Antibody Fv designs against a cytosolic protein from Bacillales

Target, a cytosolic protein from Bacillales: MERMSFLDVKDLLRTFGIFIYTGDAIADCELMEDELKELHQAGLIPDQDLYRFALLTIRKRISDIKQNRRFTR

Starting Fv, with heavy chain (HC) and light chain (LC) each numbered sequentially: VH: QVQLVQSGAEVKKPGSSVKVSCKASGYTLEDYVEHWVRQAPGQGLEWMGIIIPFLGLAYYNQRFKGRVTITADESTSTAYMELSSLRSEDTAVYYCARPGNGSYALAYWGQGTLVTVSS VL: DIVMTQTPLSLSVTPGQPASISCRSSQSLVTSRGESNLHWYLQKPGQSPQLLIYKVSNRFSGVPDRFSGSGSGTDFTLKISRVEAEDVGVYYCMQGFISPLTFGQGTKLEIK

A model of the two together, with the target as the first chain:
């Protein structure tokens, strides 16, 4: 299975017509997790490994943003 | 400006296969999933499956397991649905469709392709 | 599979009069975020289906405001406040909550 970048996960959701922009990067990522979970539960992305990898990619992005916010204000 | 144009009507014999094309214009095929839906004469709508073109992944209604293959060719902006081992019950109009904004709702539809299976 | 049941299966309406179509699902369509992935389509005679309403109550671009949708859980309604001749066709609800995606059996609307 190929790795998915954060942009790949955004693009995946966009292909389903899911566009997320709240103005807060962490809130956007949390909504992305929710939408991905719903697509997986709906069986529209049934592949368990793809789902798990996409989730991990989003969570890594959240962690990176939180780390940067501590240093930049 | 979004348009999906499908291939023409086909007459097929039982046991054969049909491959219906769906050409996208006004958008990049890889940017949207594409659904396939069919409608038997005088009947309702039946969802067949979905393709996620930029990942090359397709998922199918299990009622068609093993008989439906959905593919996409970004170089020609065309997707294809192939249905094998045709039966008379497969006589239907076949549609491609893609979602719009904010939902899985099928906002844009092709014009439909009548496939007639008769002996 | 989620069964979508529409009532009535057909209706005949005098122009200018209201119409109401019910759609019931065999299980709740509410997501963890409280939204329902329930959509309405119109198929005019000889045409492809066209999207009218998405996520229960949102009108798609270009759809007249005489069309409205409501409901939650398992019970959903499409209303046409004043039926016009161009509204003739078959109306389908569709659930986008669990694969396989499923449609109601259709409601044929005719002009009296």
């Amino acid at each position: 299975m190929e790795r998915m970048s954060f942009l790949d996960v955004k693009d995946l959701l966009r292909t389903f017509g899911i566009f997320i922009y709240t103005g807060d990067a962490i809130a956007d990522c949390e909504l992305m997790e929710d939408e991905l979970k719903e697509l997986h539960q709906a069986g529209l992305i049934p592949d368990q490994d793809l789902y798990r990898f996409a989730l991990l990619t989003i969570r890594k992005r959240i962690s990176d943003i939180k780390q940067n916010r501590r240093f930049t204000r | 400006q979004v348009q999906l144009v499908q291939s023409g009507a086909e007459v097929k014999k039982p046991g054969s296969s049909v491959k219906v094309s769906c050409k996208a214009s006004g958008y990049t095929l890889e940017d949207y999933v594409e659904h396939w839906v069919r409608q038997a004469p005088g009947q309702g709508l039946e969802w067949m499956g979905i393709i996620i073109p930029f990942l090359g992944l397709a998922y199918y209604n299990q009622r068609f397991k093993g008989r439906v293959t959905i593919t996409a060719d970004e170089s020609t902006s065309t997707a294809y649905m192939e249905l094998s081992s045709l039966r008379s019950e497969d006589t239907a109009v076949y549609y491609c469709a893609r979602p719009g904004n904010g939902s899985y709702a099928l906002a844009y539809w092709g014009q439909g392709t009548l496939v007639t299976v008769s002996s | 599979d989620i069964v979508m049941t529409q009532t009535p299966l057909s209706l005949s309406v005098t122009p200018g009069q209201p119409a109401s179509i019910s759609c019931r699902s065999s299980q709740s369509l509410v997501t963890s975020r409280g939204e329902s992935n329930l959509h309405w389509y119109l198929q005019k005679p000889g045409q492809s289906p066209q999207l009218l309403i998405y996520k229960v109550s949102n009108r798609f671009s270009g759809v007249p405001d005489r069309f409205s949708g409501s409901g939650s859980g398992t019970d959903f309604t499409l209303k046409i406040s004043r039926v016009e001749a161009e509204d003739v066709g078959v109306y389908y609800c569709m659930q986008g909550f669990i694969s396989p995606l499923t449609f109601g059996q259709g409601t044929k609307l005719e002009i009296k």

All structures here were predicted, and the binding outcomes were computed from their interfaces rather than measured.

Design 1. The starting Fv was mutated from I to S at LC position 98, where the isoleucine had grazed target A42. Our model suggested that this enhanced recognition of the target, and the design became the template. The serine also only grazed A42, while HC S103 gained a backbone hydrogen bond with target G17 and LC R33 lost its salt bridge to target E38. A small polar residue may have suited a site that offered isoleucine little packing.

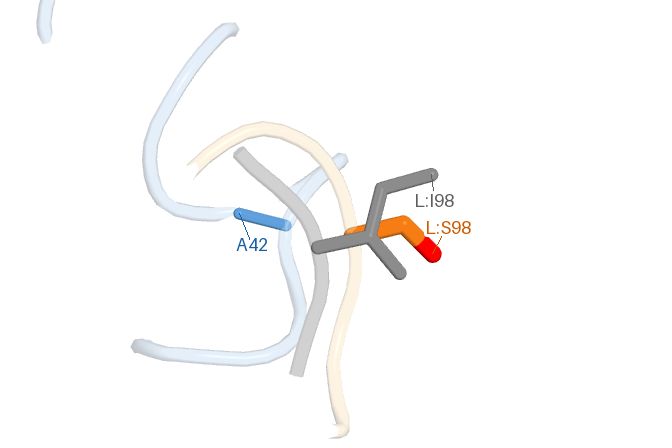
I to S at LC position 98 beside target A42, with the old side chain in gray, the new one in orange and target residues in blue. In every panel, a dashed line is a polar contact in that particular model; the discussion ignores those that don't recur across predictions.

Design 2. T to N at LC position 31 replaced a residue that hydrogen-bonded to target E38 and rested against it. In summary, the prediction was a neutral change, and the template was kept. Asparagine made both contacts too, and LC R33 regained its salt bridge to E38. Either small hydrogen-bond donor apparently served this carboxylate.

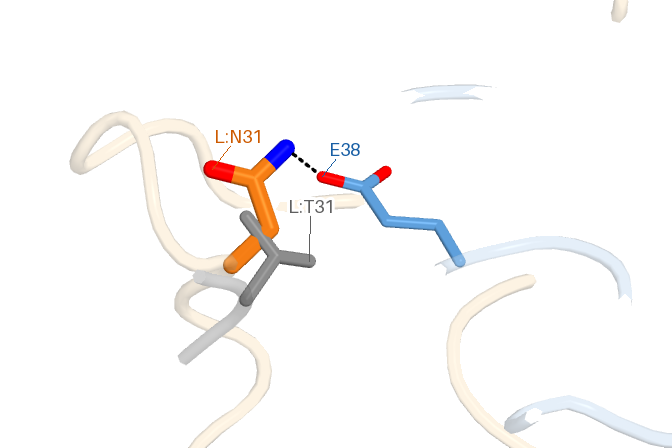
T to N at LC position 31, with target E38.

Design 3. V to A at HC position 33 shortened a residue that lay against target T15 and F16 and shared a backbone hydrogen bond with T15. Following this mutation, the Fv was expected to bind less tightly, so valine stayed. Alanine kept those contacts and HC Y59 reached target I45, but HC S103 lost its bond to target G17. The smaller side chain probably filled the space less well.

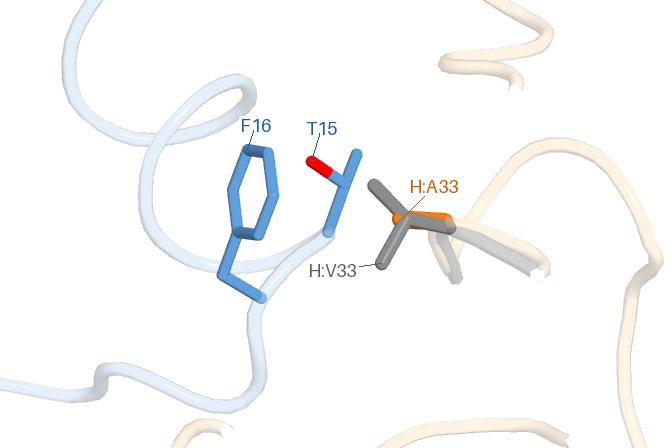
V to A at HC position 33, with target T15 and F16.

Design 4. The mutations were N to V at HC position 101, R to S at LC position 33 and S to L at LC position 99. The old residues had contacted target F19, D34 and G43 respectively, and the serine's backbone had hydrogen-bonded to target A42. Binding was evaluated for the set, which was predicted to hurt it, and none was kept. HC V101 and LC S33 hardly reached the target, while LC L99 met target L44 without the A42 bond. HC I52 and F54 gained contacts, but HC I50 left target F16 and HC S103 lost its bond to target G17. The losses seemingly outweighed the gains, though no one mutation could be blamed.

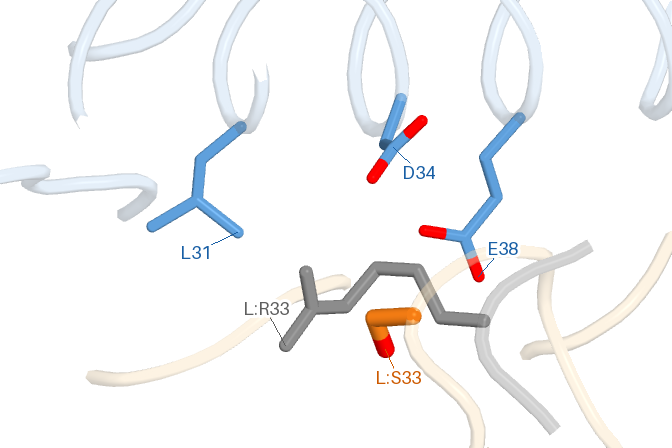
R to S at LC position 33, with target L31, D34 and E38.

Design 5. F to L at HC position 54 came with E to Y at LC position 35 and S to N at LC position 99. The phenylalanine had covered target D11, L12 and T15, the glutamate had no stable partner, and the serine had engaged target A42 and G43. These mutations left predicted binding as it was, and the template stood. HC L54 lost target L12, LC Y35 hydrogen-bonded to target E35, and LC N99 added a hydrogen bond to the backbone of target G43. The new bonds may have offset the lost packing.

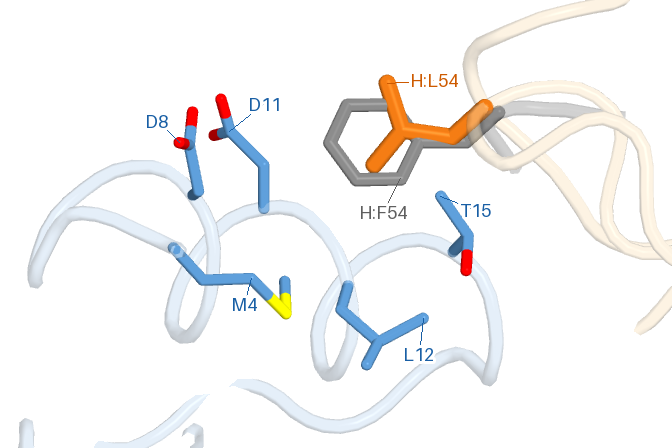
F to L at HC position 54, with target D11, L12 and T15 among the residues drawn.

Design 6. This design combined V to T at HC position 33, I to W at HC position 52 and R to K at LC position 33. On the target, the valine had touched T15 and F16, the isoleucine L12 and F16, and the arginine D34. With these mutations, the prediction was that the Fv might well bind far less avidly, and they were dropped. No reliable binding arrangement emerged. Crowding around target F16 was a plausible cause, but the mutations were not separated.

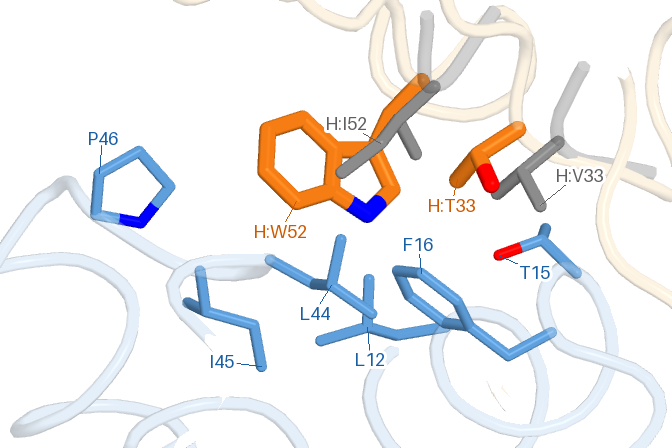
I to W at HC position 52 and V to T at HC position 33, with target residues including L12, T15 and F16.

Design 7. N to R at LC position 37 lengthened a side chain that had brushed target E38. Our model suggested that recognition was unaffected, so the template was unchanged. Arginine only skimmed target E35 and E38, although LC S32 gained hydrogen bonds to E38. The added charge formed no salt bridge, perhaps explaining why it brought no benefit.

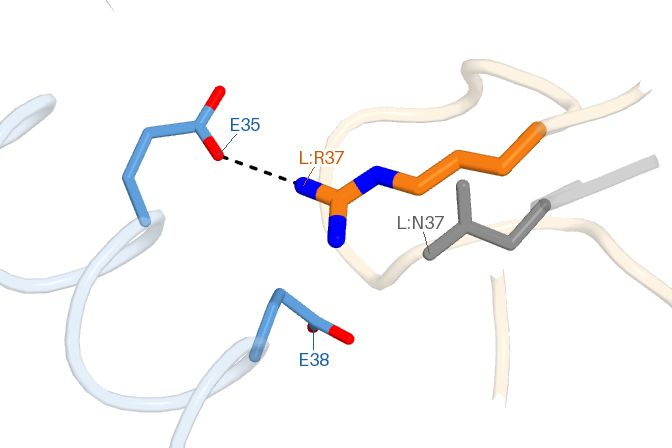
N to R at LC position 37, with target E35 and E38.

Design 8. I to W at HC position 52 was joined by F to N at HC position 54 and S to Y at LC position 98. Between them, the HC residues had covered target D11, L12, T15 and F16, while the serine had grazed target A42. The computed verdict was a large setback, and nothing was carried forward. The Fv could not be placed with confidence. Tryptophan at HC position 52, shared with design 6, was a suspect but was never tried alone.

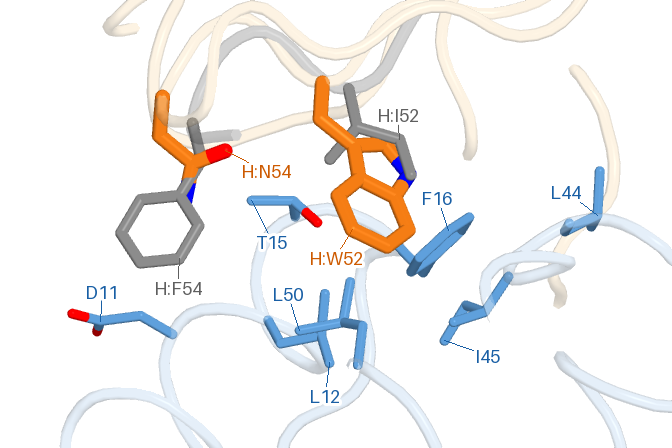
I to W at HC position 52 and F to N at HC position 54, with target residues including D11, L12, T15 and F16.

Design 9. V to Y at HC position 33 replaced the side chain lying against target T15 and F16. Following this mutation, the Fv was expected to bind far less tightly, and the template was retained. The modelled complex was too uncertain to show contacts. The aromatic ring probably needed more room than the site allowed.

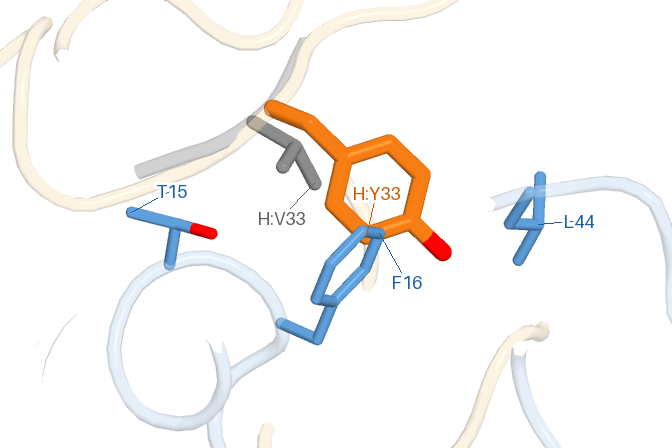
V to Y at HC position 33, with target T15, F16 and L44.

Design 10. V to Q at HC position 33 altered the same contact with target T15 and F16. When binding was evaluated, the mutation was predicted to hurt it badly, and valine stayed. Again there was no dependable structure. Together with alanine and tyrosine, glutamine suggested that this site needed a nonpolar side chain close to valine in size.

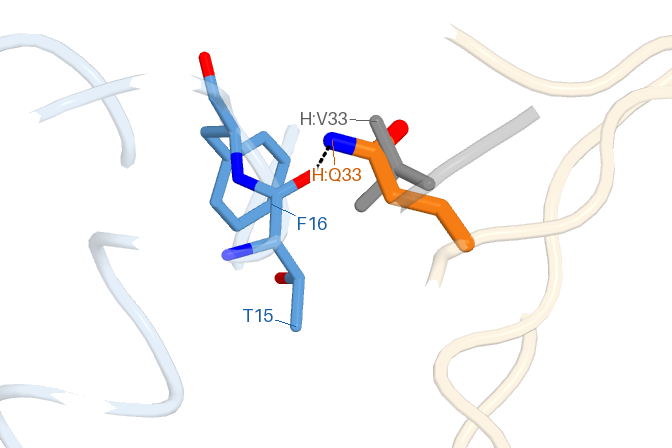
V to Q at HC position 33, with target T15 and F16.

Design 11. G to W at LC position 96 added a side chain where glycine had made only faint contact with target A42. This mutation left modelled binding as it was and was not adopted. Tryptophan settled against target L44, but the cost of accommodating its rigid ring may have cancelled that gain.

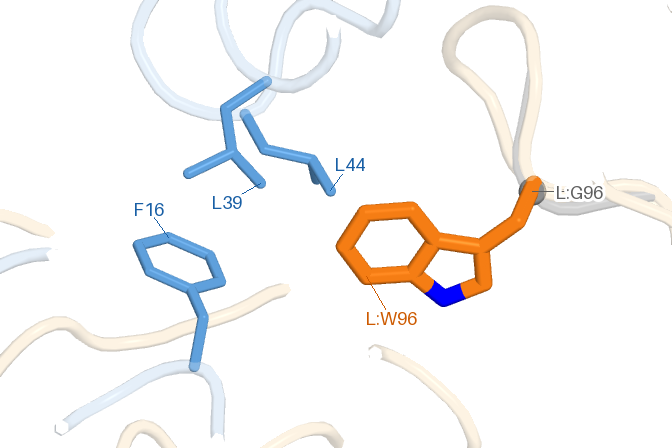
G to W at LC position 96, with target F16, L39 and L44.

Design 12. The mutations were E to R at HC position 30, F to L at HC position 54 and E to T at LC position 35. HC E30 had brushed target T15, HC F54 had covered target D11, L12 and T15, and LC E35 had lacked a steady contact. With these mutations, the model indicated that the Fv might well bind more avidly, and it became the template. Both HC positions kept their contacts, and LC T35 grazed target E38, so contacts explained little. Removing two glutamates may have eased repulsion from this acidic site.

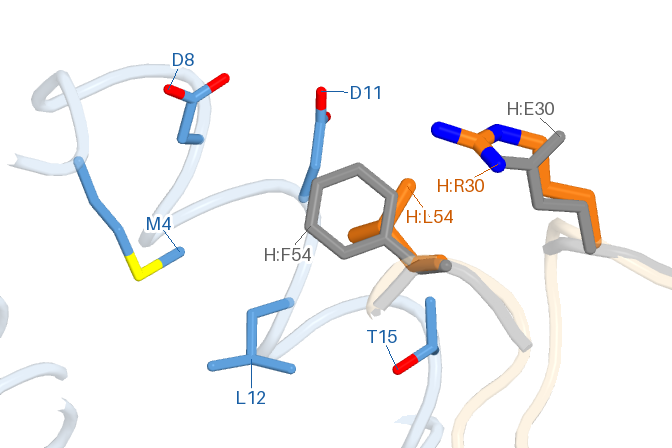
F to L at HC position 54 and E to R at HC position 30, with target residues including D11, L12 and T15.

Design 13. Y to W at HC position 59 enlarged a ring that rested on target L44 and P46. Our model suggested that this hindered recognition, so tyrosine stayed. Tryptophan kept both contacts, reached target I45 and hydrogen-bonded to the L44 backbone, while HC I52 picked up target L12. These added contacts did not explain the result.

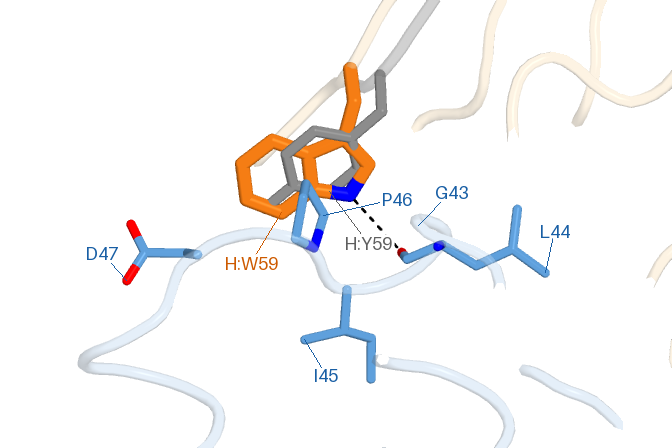
Y to W at HC position 59, with target G43 through D47.

Design 14. G to M at LC position 96 replaced the glycine that lightly touched target A42. In summary, the prediction was an improvement, and this became the template. Methionine only brushed target A42 and L44. HC Y104 gained contact with target F16, while HC D31 lost its packing and salt bridge with target R14, and HC Y59 left L44. Flexible methionine may have let neighbouring residues settle better than tryptophan did, although the two were tried on different templates.

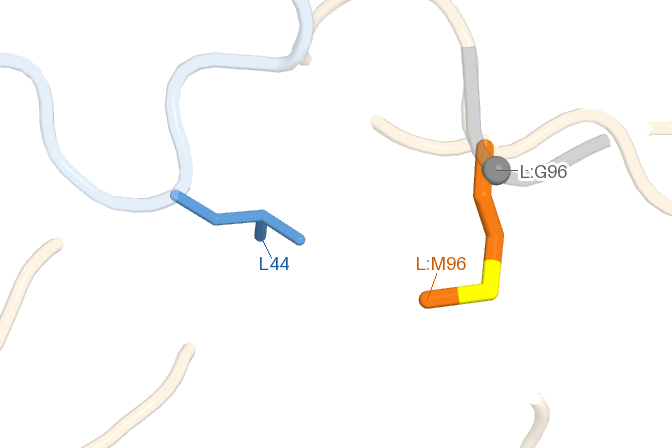
G to M at LC position 96, with target L44.

Design 15. R to G at HC position 30 came with L to I at HC position 55 and S to D at LC position 98. On the target, the arginine had grazed T15, the leucine had leaned on L12, and the serine had skimmed Q41 and A42. Following these mutations, the Fv was expected to bind about as tightly as the template, which was kept. HC I55 only brushed target L12 and L50, and LC S99 lost its packing against target G43. The other two positions stayed marginal, suggesting that the interface edges tolerated some variation.

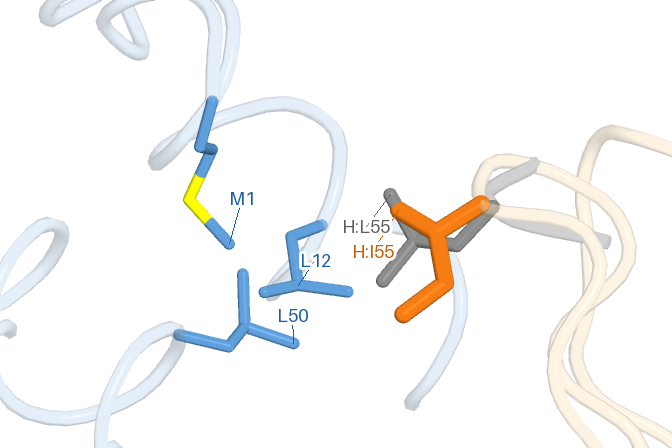
L to I at HC position 55, with target M1, L12 and L50.

Design 16. The mutations were Y to F at HC position 59, P to A at HC position 99 and S to N at LC position 98. The tyrosine had rested on target P46 and the proline on target F16, while the serine had skimmed target Q41 and A42. Binding was evaluated for the set, which was predicted to hurt it greatly, and the template stood. Both HC contacts persisted and LC N98 hydrogen-bonded to the Q41 backbone, leaving the drop unexplained by contacts. Losing proline might have loosened HC CDR3, but its effect was not isolated.

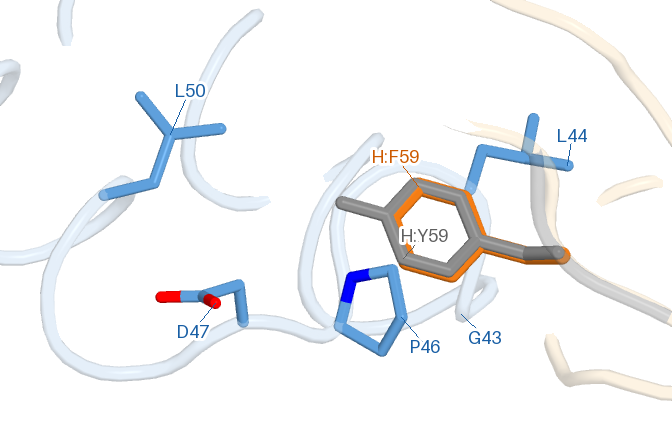
Y to F at HC position 59, with target residues including L44 and P46.

Design 14 was the best overall, with a confidently modelled interface and far better predicted binding than the start. It carried E to R at position 30 and F to L at position 54 in the HC, and E to T at position 35, G to M at position 96 and I to S at position 98 in the LC.

Its sequence: VH: QVQLVQSGAEVKKPGSSVKVSCKASGYTLRDYVEHWVRQAPGQGLEWMGIIIPLLGLAYYNQRFKGRVTITADESTSTAYMELSSLRSEDTAVYYCARPGNGSYALAYWGQGTLVTVSS VL: DIVMTQTPLSLSVTPGQPASISCRSSQSLVTSRGTSNLHWYLQKPGQSPQLLIYKVSNRFSGVPDRFSGSGSGTDFTLKISRVEAEDVGVYYCMQMFSSPLTFGQGTKLEIK

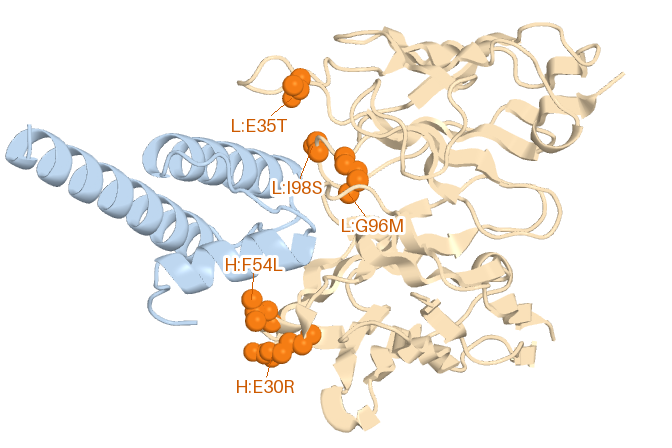
The whole final complex, with the target in pale blue, the Fv in pale orange and side chains that differ from the start as orange spheres.

The predictions favored a close hydrophobic fit around target F16, supplied by HC V33, I50, I52, P99 and Y104. Further packing came from HC L54 and L55 on target L12, HC Y59 on target P46 and LC L101 on target L44. Backbone hydrogen bonds joined HC V33 to target T15, HC G102 and S103 to target G17, and LC F97 and S99 to target A42. Target E35 and E38 were met by positive side chains, LC R33 and K55, and hydrogen-bond donors, LC T31 and N37.

The predictions also favored serine at LC position 98, methionine at LC position 96 and, tentatively, fewer acidic residues at the edges. They disfavored smaller, larger or long polar replacements for HC V33, tryptophan at HC position 59, and the combinations that put tryptophan at HC position 52 or removed HC P99. Fit appeared to matter more to predicted binding than extra contacts.